# Side-chain changes in a minibinder against MraZ

The target is the transcriptional regulator MraZ from a Rhodospirillaceae bacterium.

Target sequence: MASFIGTFTNRIDRKGRVSVPARFRAALAAPPAAGAFNGVVVSPNGGLGAIDACDRQRIEDTIDRLDARDGLTAEEQEAIELVLSDSEELPFDGEGRIILPERLIALAGIEDKAVFVGIGRVFQVWSPERREAWKSEASEGPLGKIGLKDLWSLGAGGAA

Starting binder sequence: SRRKELIKEAHRLAMELYKISGGKIQLPYGYFLFGFNEIEDMNEEQLENLIKIYKKLIKEVKK

Computed backbone of the complex, before any changes:
């Protein structure tokens, strides 16, 4: 199971091509039994104005478990399905780069730099300016009011 | 069962927190991609703790 830790900034070119940090590429590497997908799954995060990213196995596990649920309301299930439908698989090229779609670049407000932020079981891609603004708001807002132990239990560090 | 009721309440509160925060709080982290599954795997003690945290955050957001 993939684990993503750390913060890395890479330049992104005009076509949306950006190197994924080597440590994140290593975490995304398919296990031998999983077959051949060599890349990352990305999804828009409109609430944060950023891009969520994870490995394919995590998406497959999510889909399998979603079909088995009776703990979600129809509204909640529909919201999750909408996020899945907006997800996209991006292959690595031979040098470990991906091409971010224009719609996700625009969503995230990314210009010439992309910040890769590991948050345990997934990572995110941000504009540098928005990431700094979010960190400031998070420390001053509701999330800053809960303790680190409680924040950790919300999946930030994962049970991995 | 009690566990099933706690799971339902946790999802409800997660969605409420998401909505009242304008989408800025999505917990467990990655809720829509995988975090909702973590709720389904929690035991009763973990669920009770999560619900307590959600209620605390909802109260803070509504200030």
């Amino acid at each position: 199971m993939a684990s993503f830790i750390g913060t890395f900034t890479n330049r992104i070119d005009r076509k949306g091509r950006v190197s994924v940090p080597a440590r994140f590429r290593a975490a995304l590497a398919a296990p031998p039994a999983a077959g051949a997908f060599n890349g990352v799954v990305v999804s828009p995060n409109g609430g944060l104005g950023a891009i969520d990213a994870c490995d394919r196995q995590r998406i497959e596990d999510t889909i399998d478990r979603l079909d088995a649920r009776d703990g979600l309301t129809a509204e909640e299930q529909e919201a999750i399905e909408l996020v899945l439908s907006d997800s996209e698989e991006l292959p690595f090229d031979g040098e470990g780069r991906i091409i971010l779609p224009e719609r996700l670049i625009a969503l995230a407000g990314i210009e010439d730099k992309a910040v890769f932020v590991g948050i345990g079981r997934v990572f995110q891609v941000w504009s540098p300016e928005r990431r700094e603004a979010w960190k400031s708001e998070a420390s001053e807002g509701p999330l800053g009011k809960i303790g680190l132990k409680d924040l950790w239990s919300l999946g930030a560090g994962g049970a991995a | 069962s009690r566990r099933k009721e706690l799971i339902k309440e946790a999802h409800r509160l997660a969605m409420e927190l998401y909505k009242i925060s304008g989408g800025k709080i999505q917990l467990p982290y990655g809720y829509f991609l995988f975090g909702f599954n973590e709720i389904e795997d929690m035991n009763e003690e973990q669920l009770e703790n999560l619900i307590k945290i959600y209620k605390k955050l909802i109260k803070e957001v509504k200030k």

All structures and effects on binding described here are computational predictions, not measurements.

## 1. Leu57Ala and Glu60Asp

The starting design is the first template, and each accepted variant becomes the next. In binder helix 3, Leu57 contacts target Pro142, Leu143 and Ile146, while Glu60 touches Pro142 and forms a salt bridge with target Lys145.

Shortening both is computed to be unfavorable. No reliable binding arrangement emerges, possibly because the smaller side chains cover this patch poorly.

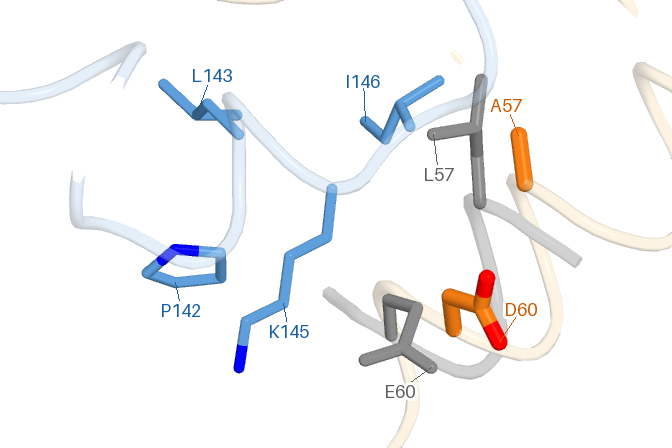
Leu57Ala and Glu60Asp, with old side chains in gray, new ones in orange, and target Pro142, Leu143, Lys145 and Ile146 in blue. These views use one predicted model apiece and draw its polar contacts as dashes; a bond that most other predictions lack is treated as absent in the text.

## 2. Tyr31Phe

Tyr31, in the binder loop before helix 2, only grazes target Leu72. Removing its hydroxyl is predicted to stabilize the complex, and the variant becomes the template.

Phe31 has no consistent contact here, but binder Ile25, Gln26 and Tyr29 gain contacts with target Pro142, Leu48 and Ile119, respectively, while helix 2 loses some packing. The less polar ring may let the loop settle differently.

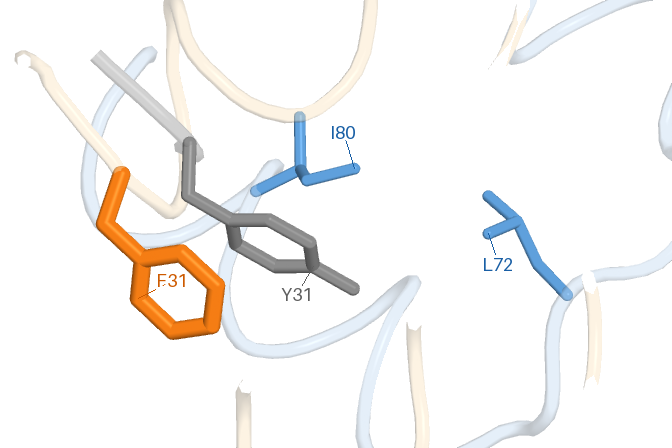
Tyr31Phe with target Leu72 and Ile80.

## 3. Lys19Met and Gln26Met

Binder Lys19, in helix 1, pairs with target Glu75, and loop residue Gln26 hydrogen-bonds to target Asn45 and rests against Leu48. The double change is predicted to be harmful and is dropped.

Met19 has no steady partner, and Met26 merely brushes Asn45. Methionine cannot reproduce either polar interaction, so either loss could be responsible.

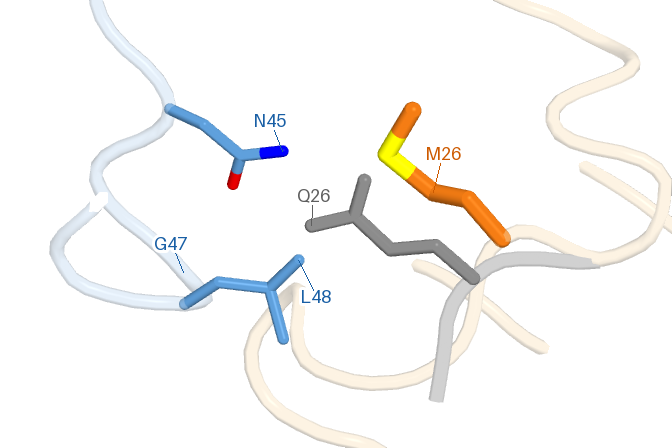
Gln26Met with target Asn45, Gly47 and Leu48.

## 4. Leu27Lys and Asn37Met

Binder loop residue Leu27 has no persistent contact, whereas Asn37 in helix 2 hydrogen-bonds to target Thr62 and Arg65. This variant is predicted to destabilize the complex, so the template stands.

The binder shifts, bringing Met37 against target Leu154 and removing loop contacts with target Pro142 and Ile119. The added charge or the lost hydrogen bonds might cause the movement.

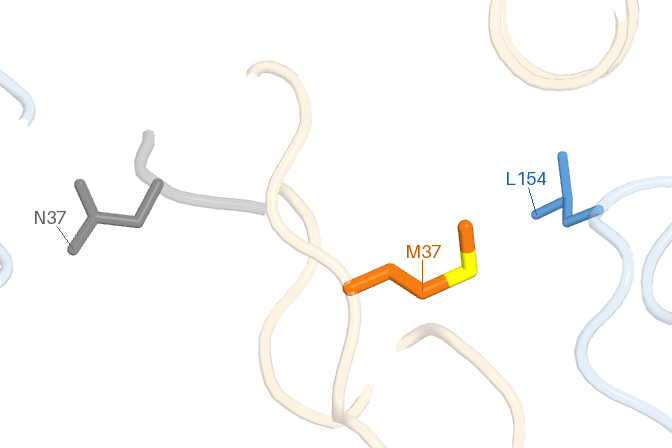
Asn37Met with target Leu154, the old binder superimposed on the new pose.

## 5. Tyr29Val

Tyr29 in the binder loop lies against target Ile119. Valine is predicted to be harmless but offers no clear gain, and is not kept.

Val29 still reaches Ile119, and binder Phe36 picks up target Glu76. The aromatic ring appears dispensable.

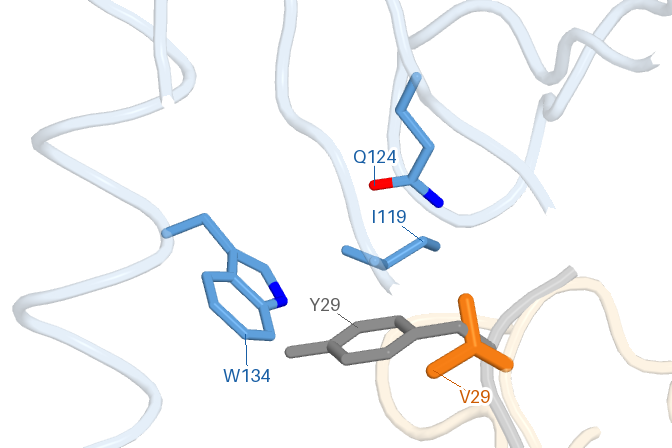
Tyr29Val with target Ile119, Gln124 and Trp134.

## 6. Tyr29Gly

This change removes the same side chain entirely from beside target Ile119. It is computed to be favorable and is carried forward.

Gly29 scarcely reaches Ile119, and binder Asn43 and Asn49 lose hydrogen bonds to the target backbone, so the contacts do not explain the gain. Since valine is neutral, glycine's backbone freedom may matter more than simply losing the ring.

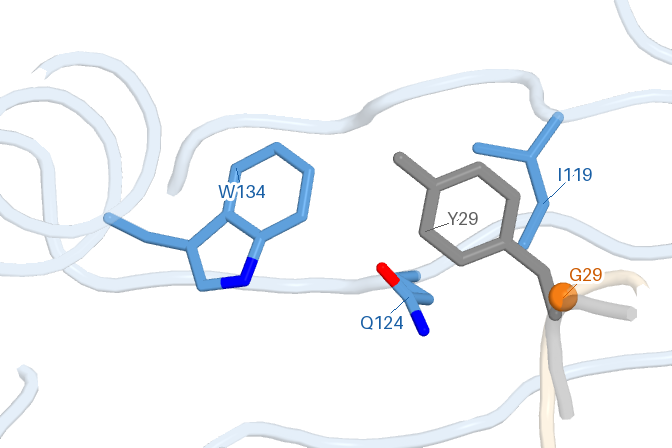
Tyr29Gly with target Ile119, Gln124 and Trp134.

## 7. Ile25Leu and Leu27Arg

In the binder loop, Ile25 sits on target Pro142 and Leu143, and Leu27 lightly touches Leu143. Together the changes are computed to be unfavorable, and neither is retained.

Leu25 keeps both partners, while Arg27 finds none. Variant 4 also places a positive charge at position 27, suggesting a poor fit, though neither variant isolates it.

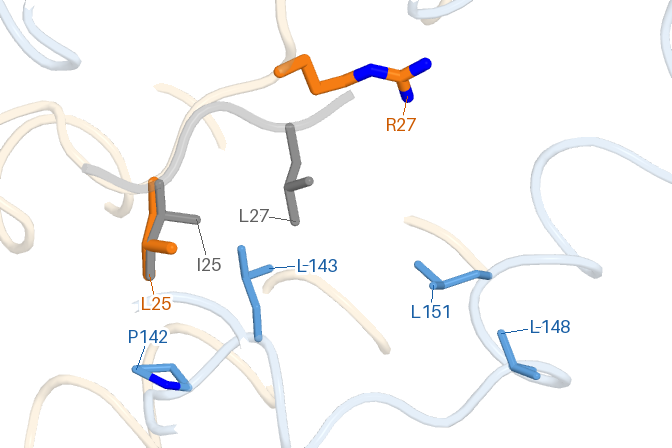
Ile25Leu and Leu27Arg with target Pro142, Leu143, Leu148 and Leu151.

## 8. Arg12Pro

Arg12, in binder helix 1, makes marginal contact with target Glu76. Proline is predicted to be neutral, leaving the template unchanged.

Pro12 is equally peripheral. Binder Phe31 gains target Val41 and Val42, while binder Ile25 loses target Leu143. Proline usually strains a helix, but no net cost appears here.

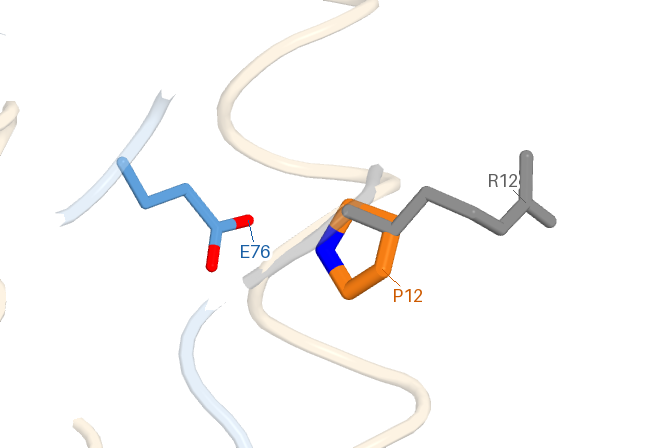
Arg12Pro with target Glu76.

## 9. Lys24Arg and Leu33Ile

Binder loop residue Lys24 skims target Gly47, Leu48 and Trp134, and Leu33 in helix 2 contacts target Val83. The pair is predicted to be helpful and enters the template.

Arg24 hydrogen-bonds to the backbone of Gly47 and Leu48, bonds through its own backbone to Trp134, and forms a salt bridge with target Glu137. Ile33 adds target Leu84. Arginine's multiple hydrogen-bond donors and isoleucine's branched shape may both contribute.

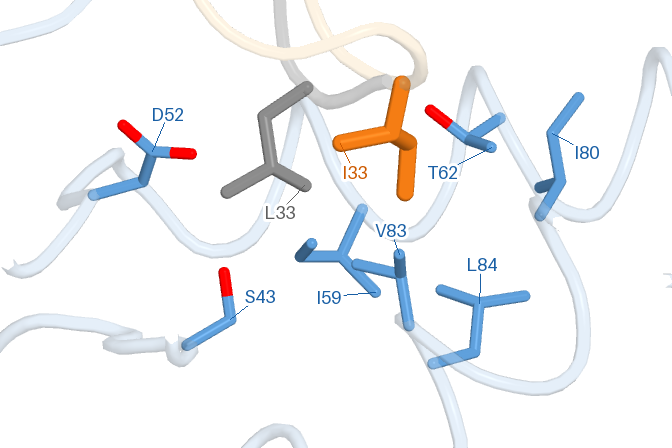
Leu33Ile with target Ser43, Asp52, Ile59, Thr62, Ile80, Val83 and Leu84.

## 10. Phe32Lys and Glu38Tyr

In binder helix 2, Phe32 grazes target Ile80, while Glu38 forms a salt bridge with target Arg58 and touches Arg121. The variant is predicted to destabilize the complex severely and is rejected.

The binder moves, leaving Lys32 without a stable partner and Tyr38 against target Arg58, Thr62 and Arg65. Likely costs are a charge near nonpolar surface and the loss of an acid among arginines.

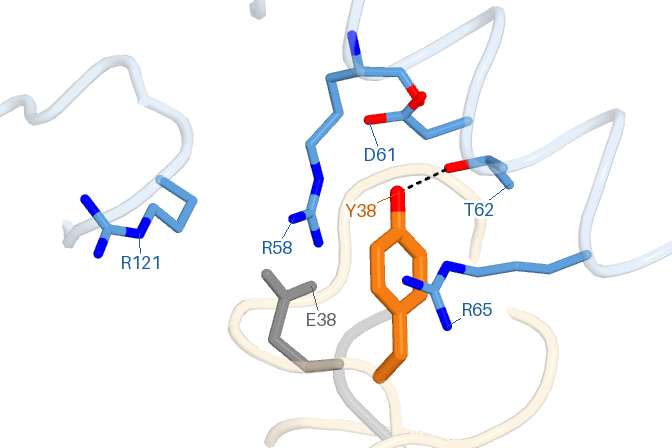
Glu38Tyr with target Arg58, Asp61, Thr62, Arg65 and Arg121.

## 11. Glu60Arg

Glu60, in binder helix 3, lies against target Pro142 and Lys145. Reversing its charge is computed to be strongly unfavorable, so glutamate stays.

Arg60 instead contacts target Ile146 and bonds to its backbone, while binder Arg24 and Ile25 lose contacts. Repulsion from Lys145 may redirect the side chain and disturb the loop.

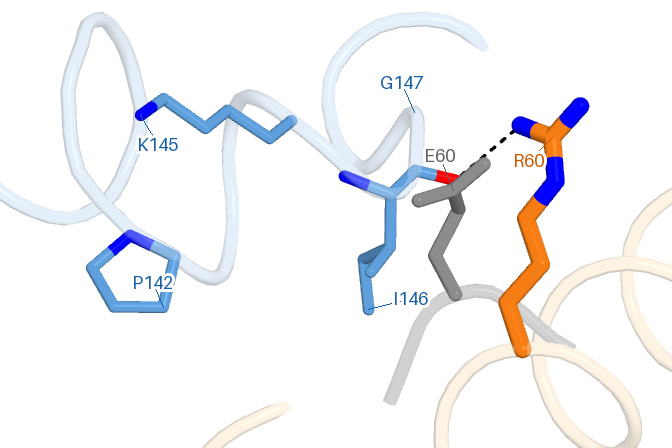
Glu60Arg with target Pro142, Lys145, Ile146 and Gly147.

## 12. Leu57Ile

Leu57, in binder helix 3, spans target Pro142, Leu143 and Ile146. Its isomer makes little predicted difference and is not adopted.

Ile57 retains only Ile146. Read alongside variant 1, this suggests that hydrophobic bulk may matter more than exact shape.

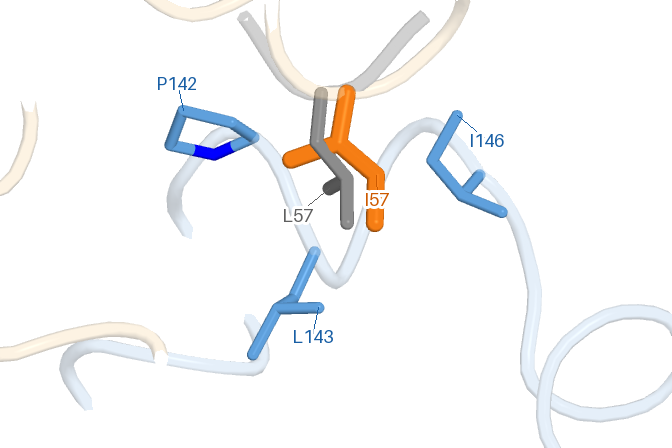
Leu57Ile with target Pro142, Leu143 and Ile146.

## 13. Gly22Ser

Gly22, in the loop after binder helix 1, just reaches target Gly47. The change is computed to be neutral, and the template keeps glycine.

Ser22 makes the same faint contact, probably because this edge of the interface has room for a small side chain.

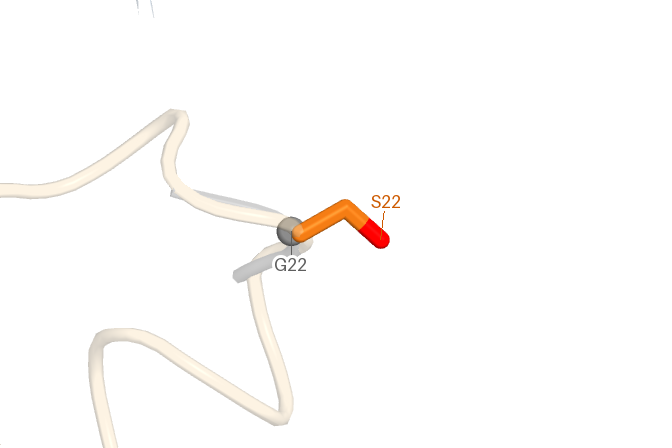
Gly22Ser, with no target residue near enough to draw.

## 14. Phe34Val and Asn37Met

In binder helix 2, Phe34 contacts target Asp52, Cys54, Arg58 and Val122, and Asn37 hydrogen-bonds to target Thr62 and Arg65. The combination is predicted to stabilize the complex and becomes the template.

Val34 keeps Arg58 and Val122, Met37 lies along target Thr62, Arg65 and Leu66, and binder Phe31 gains target Val41 and Ser43. Valine may make room for Phe31 while methionine adds nonpolar contact. Asn37Met also occurs in the unfavorable variant 4, so it cannot be credited alone.

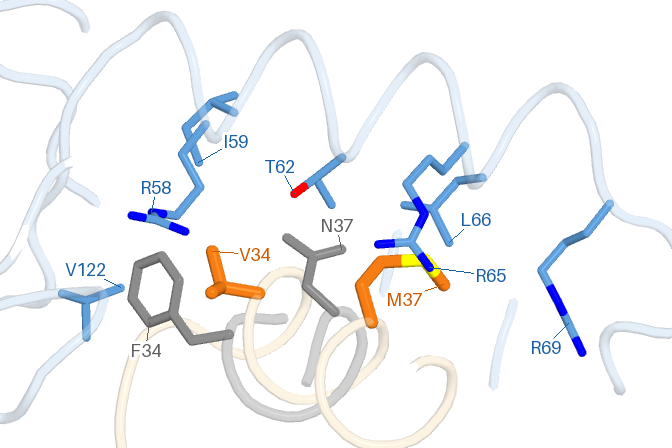
Phe34Val and Asn37Met with target Arg58, Ile59, Thr62, Arg65, Leu66, Arg69 and Val122.

## 15. Ile25Met and Gly30Ala

In the binder loop, Ile25 contacts target Pro142 and Leu143, and Gly30 lies close to target Asn45, Asp52, Ile119 and Gln124. The changes are predicted to be very harmful and are discarded.

Met25 keeps its partners, but the binder shifts, and its Phe31 loses target Val41, Ser43 and a backbone hydrogen bond to Asp52. Crowding by alanine's methyl group is a plausible cause, although it is not tested separately.

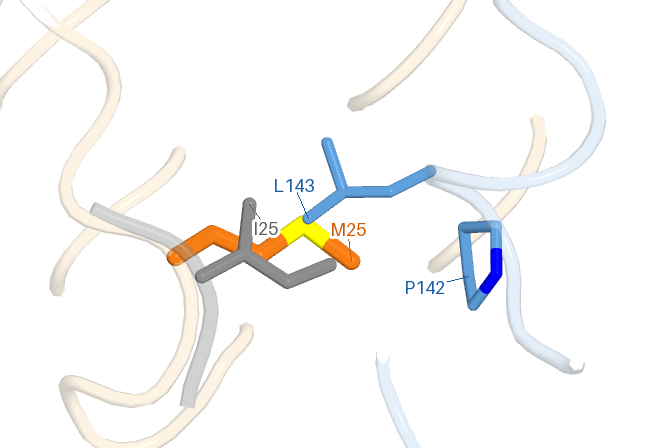
Ile25Met with target Pro142 and Leu143.

## 16. Arg24Met and Ile33Val

Binder Arg24 links the loop to target Gly47, Leu48, Trp134 and Glu137, while Ile33 nestles among target Thr62, Leu66, Ile80 and Val83. Replacing both is computed to be highly unfavorable, and the template stands.

The binder can no longer be placed with confidence. Methionine lacks arginine's charge and donors, and valine fills less space, so either could contribute.

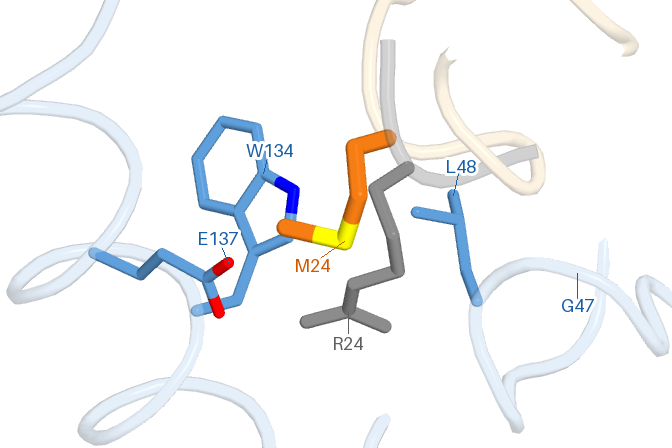
Arg24Met with target Gly47, Leu48, Trp134 and Glu137.

## 17. Met37Glu and Val61Phe

Binder Met37 rests on target Thr62, Arg65 and Leu66, and Val61 in helix 3 touches target Pro142. This variant is predicted to destabilize the complex greatly and is set aside.

No dependable pose is available to explain why. Glutamate may suit the partly nonpolar site poorly despite Arg65, or phenylalanine may be too bulky beside Pro142.

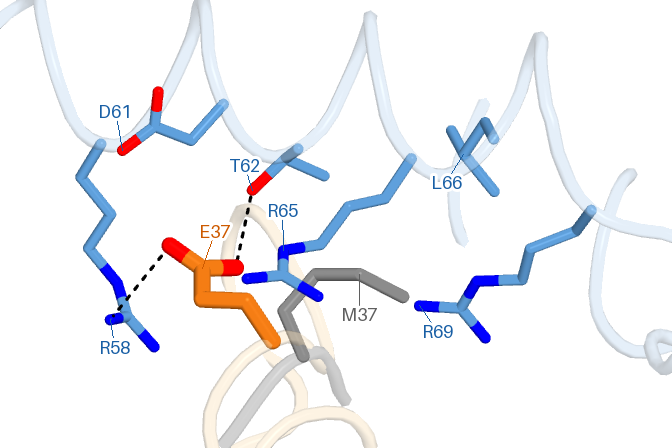
Met37Glu with target Arg58, Asp61, Thr62, Arg65, Leu66 and Arg69.

## 18. Ile33Thr

Ile33, in binder helix 2, occupies the site lined by target Thr62, Leu66, Ile80 and Val83. Threonine is predicted to be severely harmful, so isoleucine remains.

Thr33 holds no steady contact, the binder repositions, and its Phe31 loses contacts with target Val41, Asp52 and Ala53. A smaller, polar side chain apparently cannot anchor this hydrophobic site.

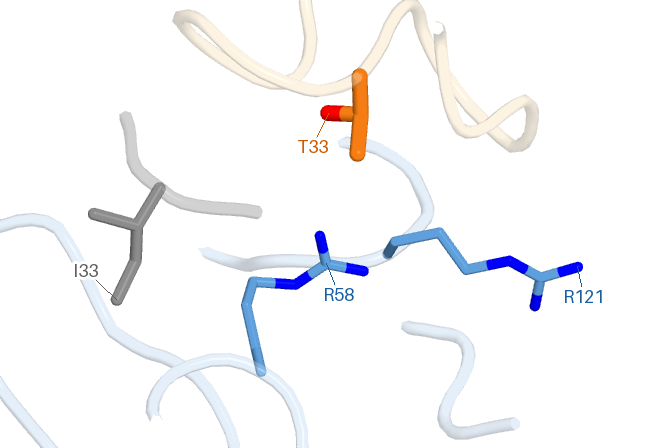
Ile33Thr with target Arg58 and Arg121, the old binder superimposed on the new pose.

## The final design and what MraZ favors

Variant 14 is the best design, computed to be far more favorable than the start, with a confidently predicted interface. It carries Lys24Arg, Tyr29Gly, Tyr31Phe, Leu33Ile, Phe34Val and Asn37Met.

Final binder sequence: SRRKELIKEAHRLAMELYKISGGRIQLPGGFFIVGFMEIEDMNEEQLENLIKIYKKLIKEVKK

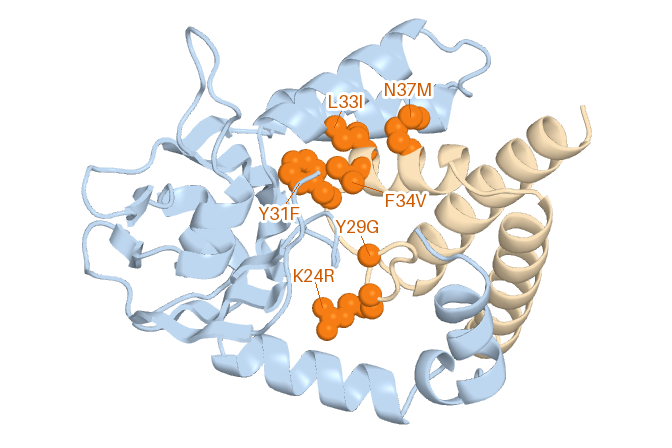
The final complex, with the target in pale blue, the binder in pale orange and side chains that differ from the start as orange spheres.

The predictions favor a hydrophobic center. Binder Phe31 lies against target strand residues including Val41, Cys54 and Val122, while binder Phe32, Ile33, Phe36 and Met37 cover the target helices around Leu66, Ile80 and Val83. Valine suffices at position 34 alongside Met37. Binder Ile25, Leu57 and Val61 cover a second nonpolar patch around target Pro142.

Around these patches, the predictions favor complementary polar groups: binder Arg24 at target Glu137 and nearby backbone, Lys19 at target Glu75, and Gln26 at target Asn45. Binder Glu38, Glu40 and Asp41 face target arginines, and Glu60 sits beside target Lys145. Glycine is preferred at binder position 29 and probably at 30.

The clearest changes to avoid in the binder are a small polar residue at 33 and a positive charge at 60. Paired changes also argue, less directly, against positive charges at 27 and 32, an acid at 37, and replacing the polar anchors with uncharged, more hydrophobic side chains.